Engineer: The target is the damage-inducible protein DinB from Bacillales, possibly just one domain of it: MNDTLELFRYHVWANKRVFDHLKKLPDDLYRRPLKSVFPTISDALAHIYSVDNTWISIMFHESPEDIYAAMTSSREEANDATLDAFEAYFDKIAARYEEFILNHQSDLETISEYPLKFGVLRANYNDLIRHVVNHGTYHRGNITAMLRQMGYEGISTDYGFYLFELKR

The starting design is a 73-residue minibinder: SKLTPEELKALTIDEQRALSKTLEGKRLLINAMIETAEQIGSKALAAFYKKMRGLIESEEFDTFIDLYIDGQQ

Predicted complex (target, then binder):
Amino acid sequence: MNDTLELFRYHVWANKRVFDHLKKLPDDLYRRPLKSVFPTISDALAHIYSVDNTWISIMFHESPEDIYAAMTSSREEANDATLDAFEAYFDKIAARYEEFILNHQSDLETISEYPLKFGVLRANYNDLIRHVVNHGTYHRGNITAMLRQMGYEGISTDYGFYLFELKR
Amino acid sequence: SKLTPEELKALTIDEQRALSKTLEGKRLLINAMIETAEQIGSKALAAFYKKMRGLIESEEFDTFIDLYIDGQQ
């Protein structure tokens, strides 16, 4: 298994741990308002989901209009989702990433140019997927803090814990 | 007044949100975004931002600018 695919599978595993944890909590918790970095846990998940959808559109070199549409449509999907539906949406975008990685194994290290909001990003696919995984990790930390702020236990999604579960 | 690409890049997320609440602030943001897109040579990005500038008083622009800012988190 290549390192990029394994790293992305960590992202999938970490997201699944969040959903498994939330299913054990009161049904209304993931939409319950609080004064934090996001208004609700569902908004934090929606942000991770929207960014995942945006970057796969960028990696396909889609137009600015199509990238914006990927961002807005994924956000709209997330706004109306039940917890189970939202988990299925994450499974679907994860499958797109895994297929992309497998189909581009020979050019994962090829530098491309991406004209983005603050400049031209020069990066390879490994860099972009690394960004997606780090971004998800950053905001899962926010979710853990939000849970503790509401009086609930957080979720362990550390990469080291993932490695223990791999049973190498 | 004017907002340069360098000044836009230096704004915090909170500063960008404060600007986005007024028509004058929205104009400063979108014009700096267009100038940035032109400096990097992306005709497609500049054209998209100019299209959005044409919608500056619409709810569609408000959604656009909020997502532009949110995408920096």

Where do they meet?

Analyst: Every structure and binding outcome here comes from a model, not from measurement. Binder helices 4 and 5 lie against a helical target surface that includes Pro64, Glu65, Tyr68, Met71 and Thr72. Several binder segments also meet the target's strand-and-loop stretch from Pro115 to Gly119, which carries Lys117 and Phe118.

Engineer: The first variant makes Thr36Trp, Leu67Phe and Gly71Asp in the binder. What happens?

Analyst: Binder Leu67, on helix 5, rests against target Met71 and Thr72, while binder Thr36 and Gly71 only graze the Lys117 loop. The predicted effect is positive, making this the running best. Binder Phe67 additionally reaches target Tyr68 and Arg75, and Trp36 meets target Gly119; Asp71 makes little contact. The larger rings probably bury more surface, though no mutation is isolated.

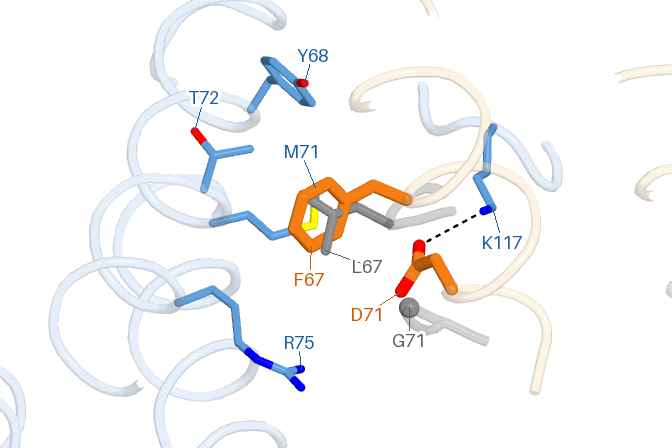
Leu67Phe and Gly71Asp, with old side chains gray, new ones orange, and target Tyr68, Met71, Thr72, Arg75 and Lys117 blue. Dashes in these pictures mark polar contacts in a single prediction; only those that persist from model to model count as bonds in the text.

Engineer: What about Trp36Asn, Thr63Ile and Gln72Trp on top of that?

Analyst: Binder Trp36 touches target Gly119, Thr63 skims target Tyr68, and Gln72 leans on target Lys117. The predicted effect is again positive, and all three carry forward. Binder Asn36 hydrogen-bonds to the backbone of target Lys117, and Trp72 lies against target Trp55, Lys117 and Phe118. Binder Ile63 stays peripheral, so the new bond or the aromatic packing seems the likelier help.

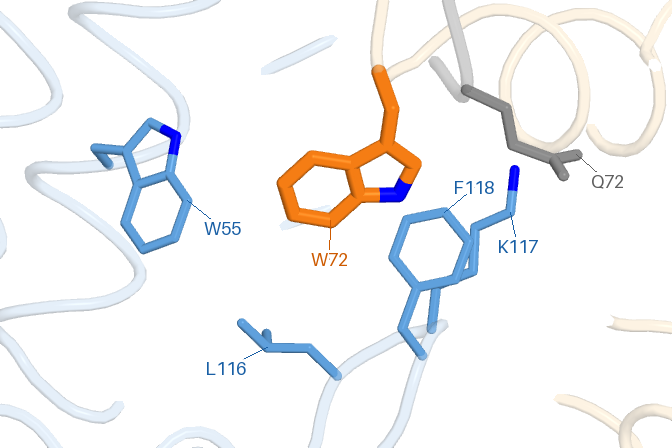
Gln72Trp beside target Trp55, Leu116, Lys117 and Phe118.

Engineer: And Phe67Gly with Trp72Met?

Analyst: Binder Phe67 covers target Tyr68, Met71, Thr72 and Arg75, and Trp72 spans target Trp55 and the loop. The predicted effect is strongly negative. Binder Gly67 hardly reaches target Met71, and Met72 keeps the loop but loses target Trp55. Reduced packing may be responsible, and glycine may also loosen the helix.

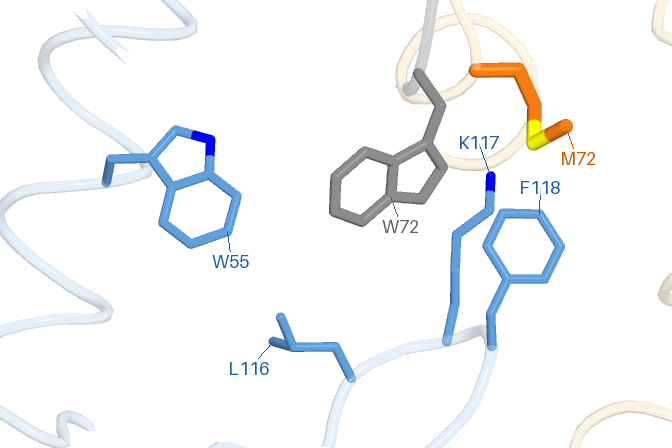
Trp72Met with target Trp55, Leu116, Lys117 and Phe118.

Engineer: How do Asn36Val, Lys51Arg and Phe67Ala fare?

Analyst: Binder Asn36 bonds to the target's Lys117 backbone, Lys51 has no stable partner, and Phe67 covers the patch around target Met71. Together they have a negative predicted effect. Binder Arg51 gains a salt bridge to target Glu65, but Val36 loses the hydrogen bond and Ala67 retains only target Tyr68 and Met71. Here the losses apparently outweigh the gains.

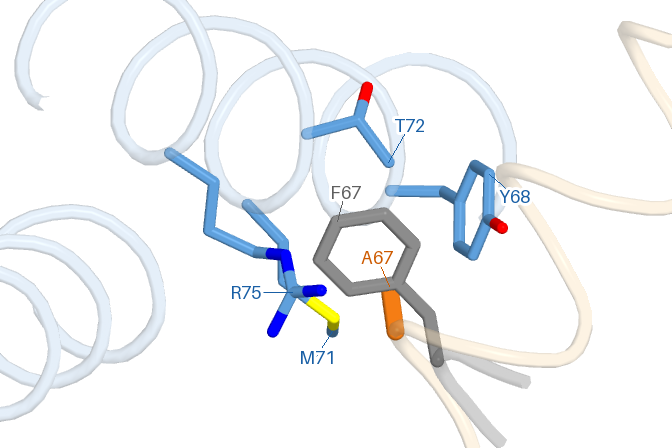
Phe67Ala facing target Tyr68, Met71, Thr72 and Arg75.

Engineer: What do Phe48His and Tyr49Asp do on helix 4?

Analyst: Binder Phe48 sits against target Pro64, Glu65 and Tyr68, while Tyr49 brushes target Lys117. The prediction is a large negative effect. Binder His48 keeps the same neighbours and Asp49 has no lasting contact, so contacts alone explain little. More polar side chains may be costly to bury, against the target or within the binder.

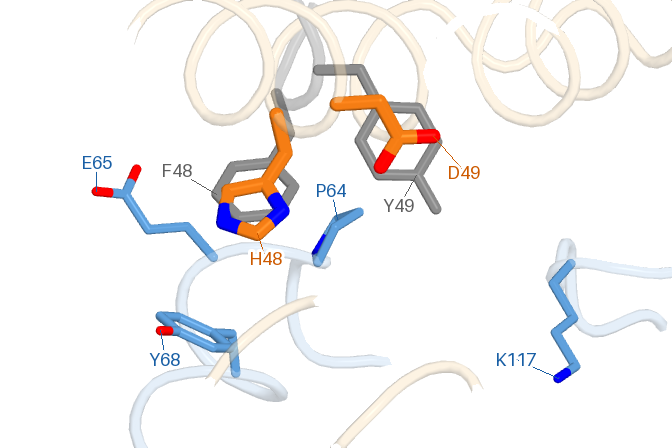
Phe48His and Tyr49Asp near target Pro64, Glu65, Tyr68 and Lys117.

Engineer: Suppose the mutations are Leu45Met, Phe64Leu and Phe67Ser.

Analyst: Binder Leu45 touches target Pro64, Phe64 contacts target Tyr68 through packing and a backbone hydrogen bond, and Phe67 covers the neighbouring patch. This comes out negative in the predictions. Binder Met45 moves to target Pro115 and Leu116, Leu64 preserves its contacts, and Ser67 keeps only target Met71. Thinner nonpolar coverage of the target helix is a plausible cause.

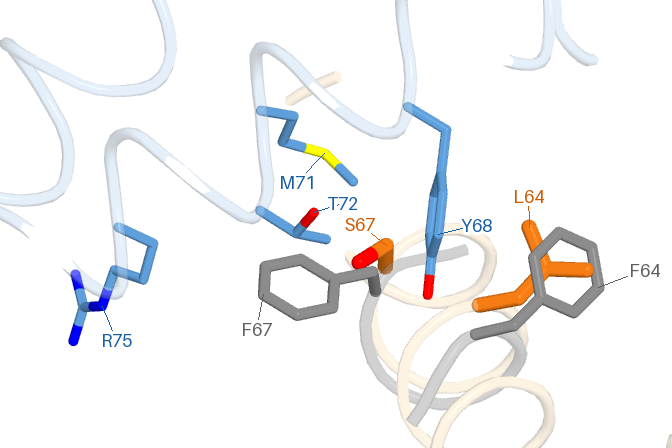
Phe67Ser and Phe64Leu against target Tyr68, Met71, Thr72 and Arg75.

Engineer: What follows from Ala44Gly and Ile69Tyr?

Analyst: Binder Ala44 rests on target Pro64, and Ile69 just reaches target Lys117. Their replacement has a sharply negative predicted effect. The binder repositions: Gly44 makes a backbone hydrogen bond to target Asp127, Tyr69 finds no consistent partner, and binder Tyr68 loses its backbone bond to target Lys117. Glycine might destabilize helix 4, or tyrosine might disturb the binder's own packing.

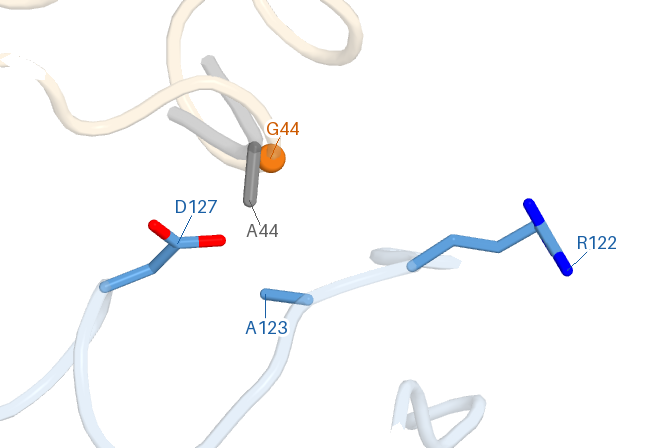
Ala44Gly near target Arg122, Ala123 and Asp127, with the old binder laid onto the new pose.

Engineer: And Lys9Ile with Trp72Lys?

Analyst: Binder Lys9 grazes target Phe118, and Trp72 contacts target Trp55, Lys117 and Phe118. The predicted effect is negative by a wide margin. The binder cannot be placed reliably, so there are no new contacts to interpret. A positive charge may sit poorly among those aromatics and beside the target's lysine.

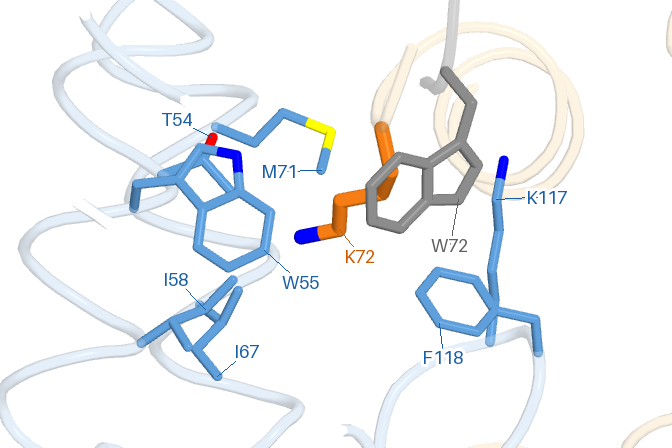
Trp72Lys with target residues including Trp55, Ile58, Lys117 and Phe118.

Engineer: How about Phe48Lys and Ile63Gln?

Analyst: Binder Phe48 lies over target Pro64, Glu65 and Tyr68, the last of which Ile63 lightly touches. A strongly negative effect is predicted. The binder shifts, leaving Lys48 only glancing off target Pro115, although Gln63 meets target Tyr68. A flexible, charged chain probably cannot replace the ring's flat nonpolar face.

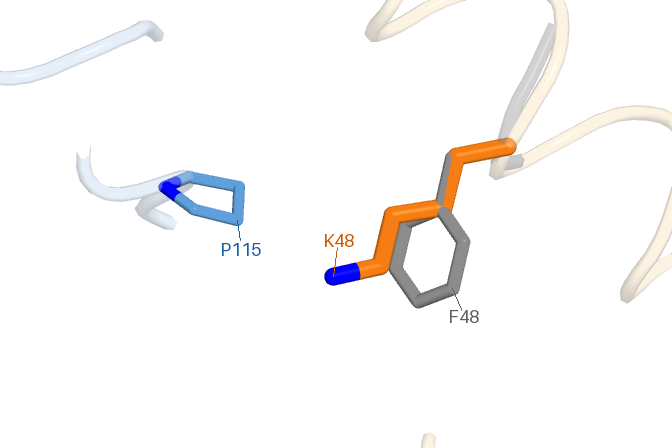
Phe48Lys near target Pro115, with the old binder superimposed on the new pose.

Engineer: What comes of Ala44Glu, Phe67Leu and Trp72Gln?

Analyst: Binder Ala44 meets target Pro64, Phe67 the patch around target Met71, and Trp72 target Trp55 and the loop. The predicted effect is roughly neutral, so the running best stands. Binder Glu44 touches target Ser63 and Pro64, Leu67 holds target Met71, Thr72 and Arg75, and Gln72 keeps target Phe118. Neither ring is indispensable in this combination, though gains may be masking losses.

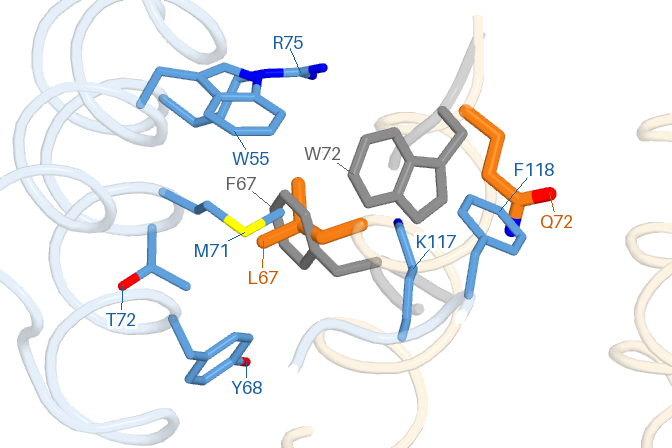
Phe67Leu and Trp72Gln with target Trp55, Tyr68, Met71, Arg75 and Phe118.

Engineer: And Ile40Lys with Phe67Ile?

Analyst: Binder Ile40, on helix 3, nestles against target Pro115, Gly119 and Val120; Phe67 stretches from target Tyr68 to Arg75. The predicted effect is heavily negative. Binder Lys40 retains only target Gly119, and Ile67 only target Tyr68 and Met71. Charge probably suits the nonpolar strand surface badly, but either mutation could contribute.

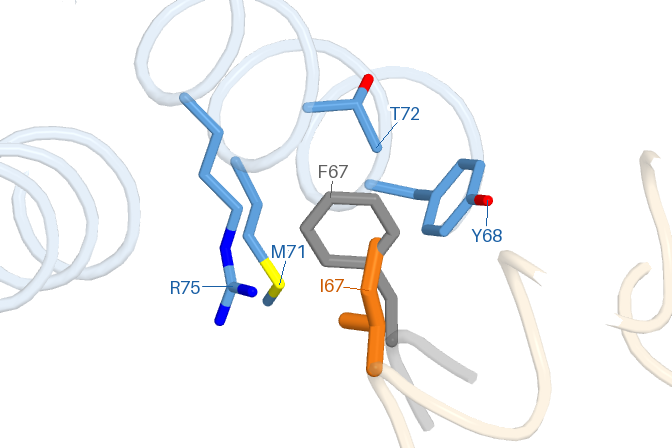
Phe67Ile opposite target Tyr68, Met71, Thr72 and Arg75.

Engineer: What about Phe67Ala with Asp71Met?

Analyst: Binder Phe67 has that same broad footprint, while Asp71 only skims target Met71 and Lys117. The predicted effect is positive, and this becomes the running best. Binder Ala67 touches just target Met71, but binder Met71 now lies against target Thr54, Trp55 and Met71. Elsewhere, binder Leu8, Gln16 and Met33 engage the target loop. Since alanine appears earlier in a poorer variant, methionine's nonpolar reach probably compensates for the missing ring.

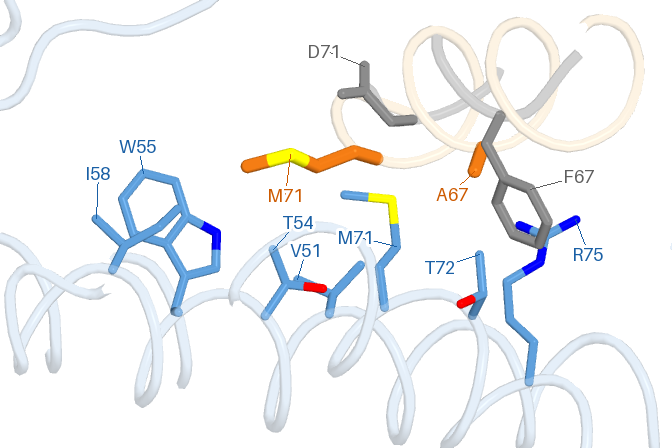
Phe67Ala and Asp71Met with target Val51, Thr54, Trp55, Ile58 and Met71.

Engineer: How do Phe48Ile and Phe64Ile compare with that?

Analyst: Both binder rings contact target Tyr68, and Phe48 also covers target Pro64 and Glu65. The pair has a large negative predicted effect. Binder Ile48 keeps only target Tyr68, even as Ile64 adds target Met71 and Thr72. Hydrophobicity alone seems insufficient, and ring shape may matter.

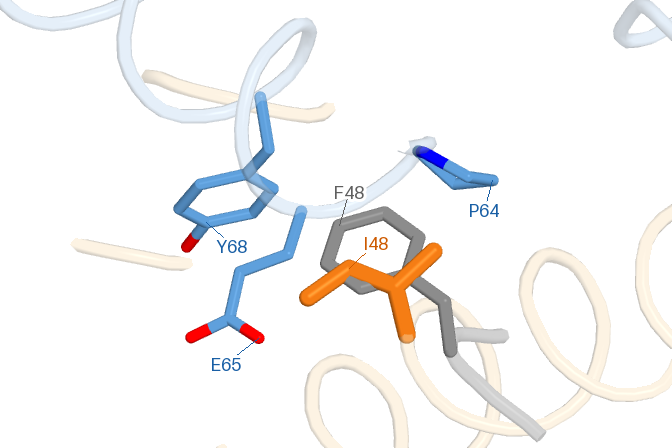
Phe48Ile beside target Pro64, Glu65 and Tyr68.

Engineer: And Lys51Arg with Asp70Val?

Analyst: Binder Lys51 lacks a regular partner, while Asp70 currently forms a salt bridge with target Arg75. Essentially no change is predicted, and neither mutation is kept. Binder Arg51 pairs with target Glu65, while Val70 merely brushes target His47. The bridges may offset each other, or both may be worth little.

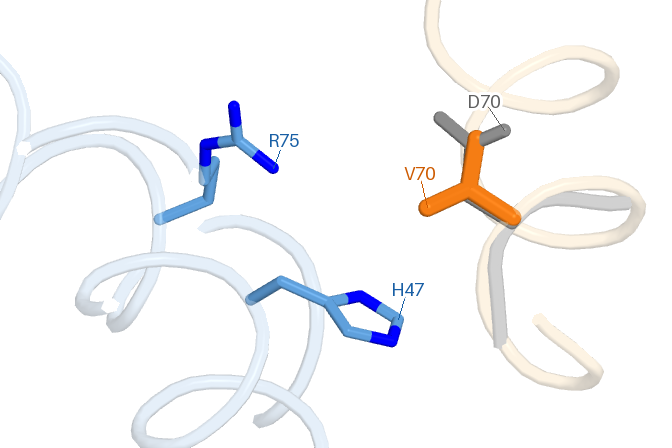
Asp70Val with target His47 and Arg75.

Engineer: What do Asn36Val and Asp66Asn bring?

Analyst: Binder Asn36 hydrogen-bonds to the backbone of target Leu116 and Lys117; Asp66 has no persistent contact. The predictions show a positive effect, so both join the running best. Binder Val36 rests against target Phe118, Asn66 remains unengaged, and binder Asp70 loses its salt bridge. Nonpolar packing or the removal of a charge could help. Valine also appears in an earlier, poorer variant, so it cannot take sole credit.

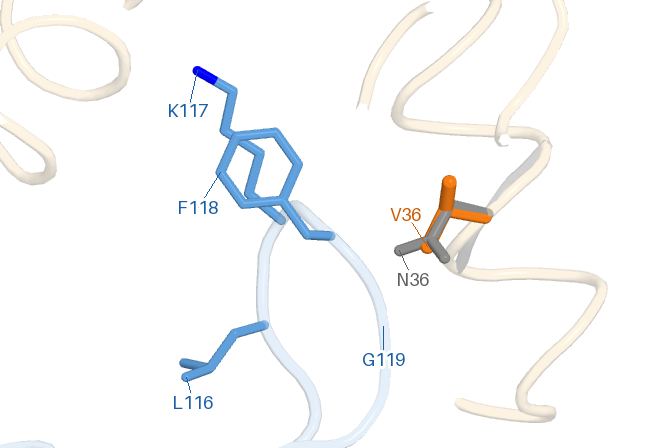
Asn36Val alongside target Leu116, Lys117, Phe118 and Gly119.

Engineer: What happens with Leu8Val, Lys9Glu and Phe48Ala?

Analyst: Binder Leu8 and Lys9, on helix 1, both touch target Phe118, and Phe48 covers target Pro64, Glu65 and Tyr68. The effect is predicted to be strongly negative. Binder Glu9 keeps its contact, Val8 falls away, and Ala48 reaches only target Pro64. Binder Ala44 and Leu45 also lose contacts, suggesting that the ring helps seat helix 4.

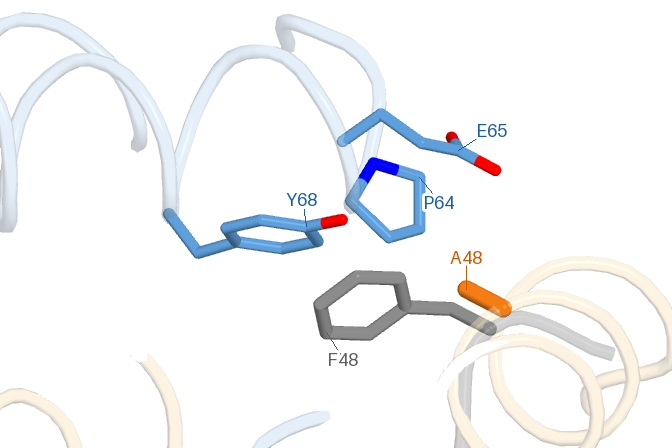
Phe48Ala facing target Pro64, Glu65 and Tyr68.

Engineer: And Tyr49Lys with Asp70Asn?

Analyst: Binder Tyr49 grazes target Leu116 and Lys117, and Asp70 grazes target His47. The predicted effect is severely negative, with no dependable placement of the binder. Such light contacts don't explain it. Because valine is tolerated at binder position 70 earlier, a structural role for Tyr49 is the likelier guess.

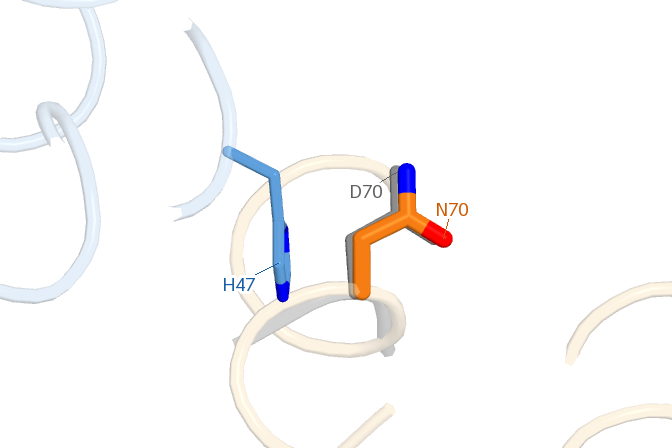
Asp70Asn near target His47.

Engineer: What about Ile40Ala and Tyr68Phe?

Analyst: Binder Ile40 contacts target Pro115, Gly119 and Val120. Binder Tyr68 lies against target Tyr68 and Met71, with a backbone hydrogen bond to target Lys117. The predicted effect is about neutral, leaving the running best unchanged. Binder Phe68 preserves those contacts, so the hydroxyl seems dispensable. Binder Ala40 scarcely reaches the target strands, suggesting that bulk is optional there.

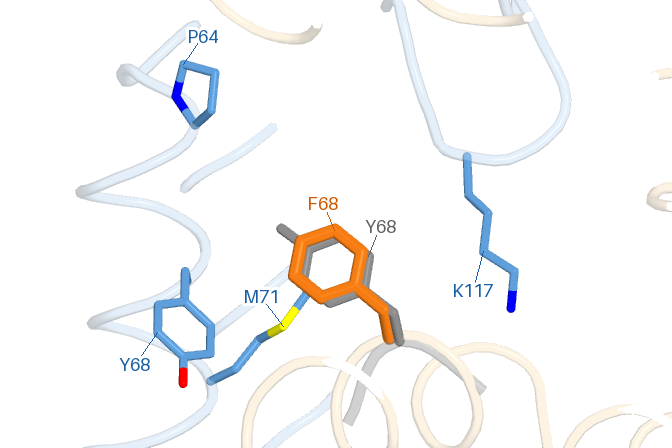
Tyr68Phe with target Pro64, Tyr68, Met71 and Lys117.

Engineer: Which design is best overall?

Analyst: The one that adds Asn36Val and Asp66Asn. Relative to the start it carries Thr36Val, Thr63Ile, Asp66Asn, Leu67Ala, Gly71Met and Gln72Trp. Their combined predicted effect is strongly positive, and the interface is modelled with confidence. Its sequence is: SKLTPEELKALTIDEQRALSKTLEGKRLLINAMIEVAEQIGSKALAAFYKKMRGLIESEEFDIFINAYIDMWQ

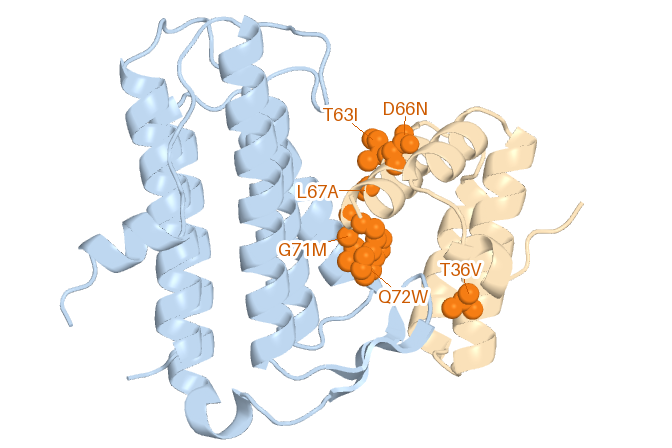
The final complex, with the target pale blue, the binder pale orange and side chains that differ from the start as orange spheres.

Engineer: So what does this target want from a binder?

Analyst: The predictions favor nonpolar coverage of adjoining patches, although mutations always come in groups, so individual roles are inferred. Against target Pro64, Glu65 and Tyr68, they favor binder Phe48: every variant replacing it fares far worse. Binder Phe64 and an aromatic at position 68 add to the packing around target Tyr68.

Near target Thr54 and Trp55, they favor long or large nonpolar side chains, as in binder Met71 and Trp72. Binder position 67 does best with phenylalanine or leucine until that methionine is present, when alanine serves. Around target Lys117 and Phe118, the favored design uses binder Leu8, Met33 and Val36 for packing and Gln16 for a hydrogen bond, with Ile40 on the adjacent strands.

The predictions disfavor variants with lysine at binder positions 40, 48 or 72, a charge in place of binder Tyr49, or glycine at helical positions 44 or 67. Adding a salt bridge to target Glu65 shows no clear predicted benefit.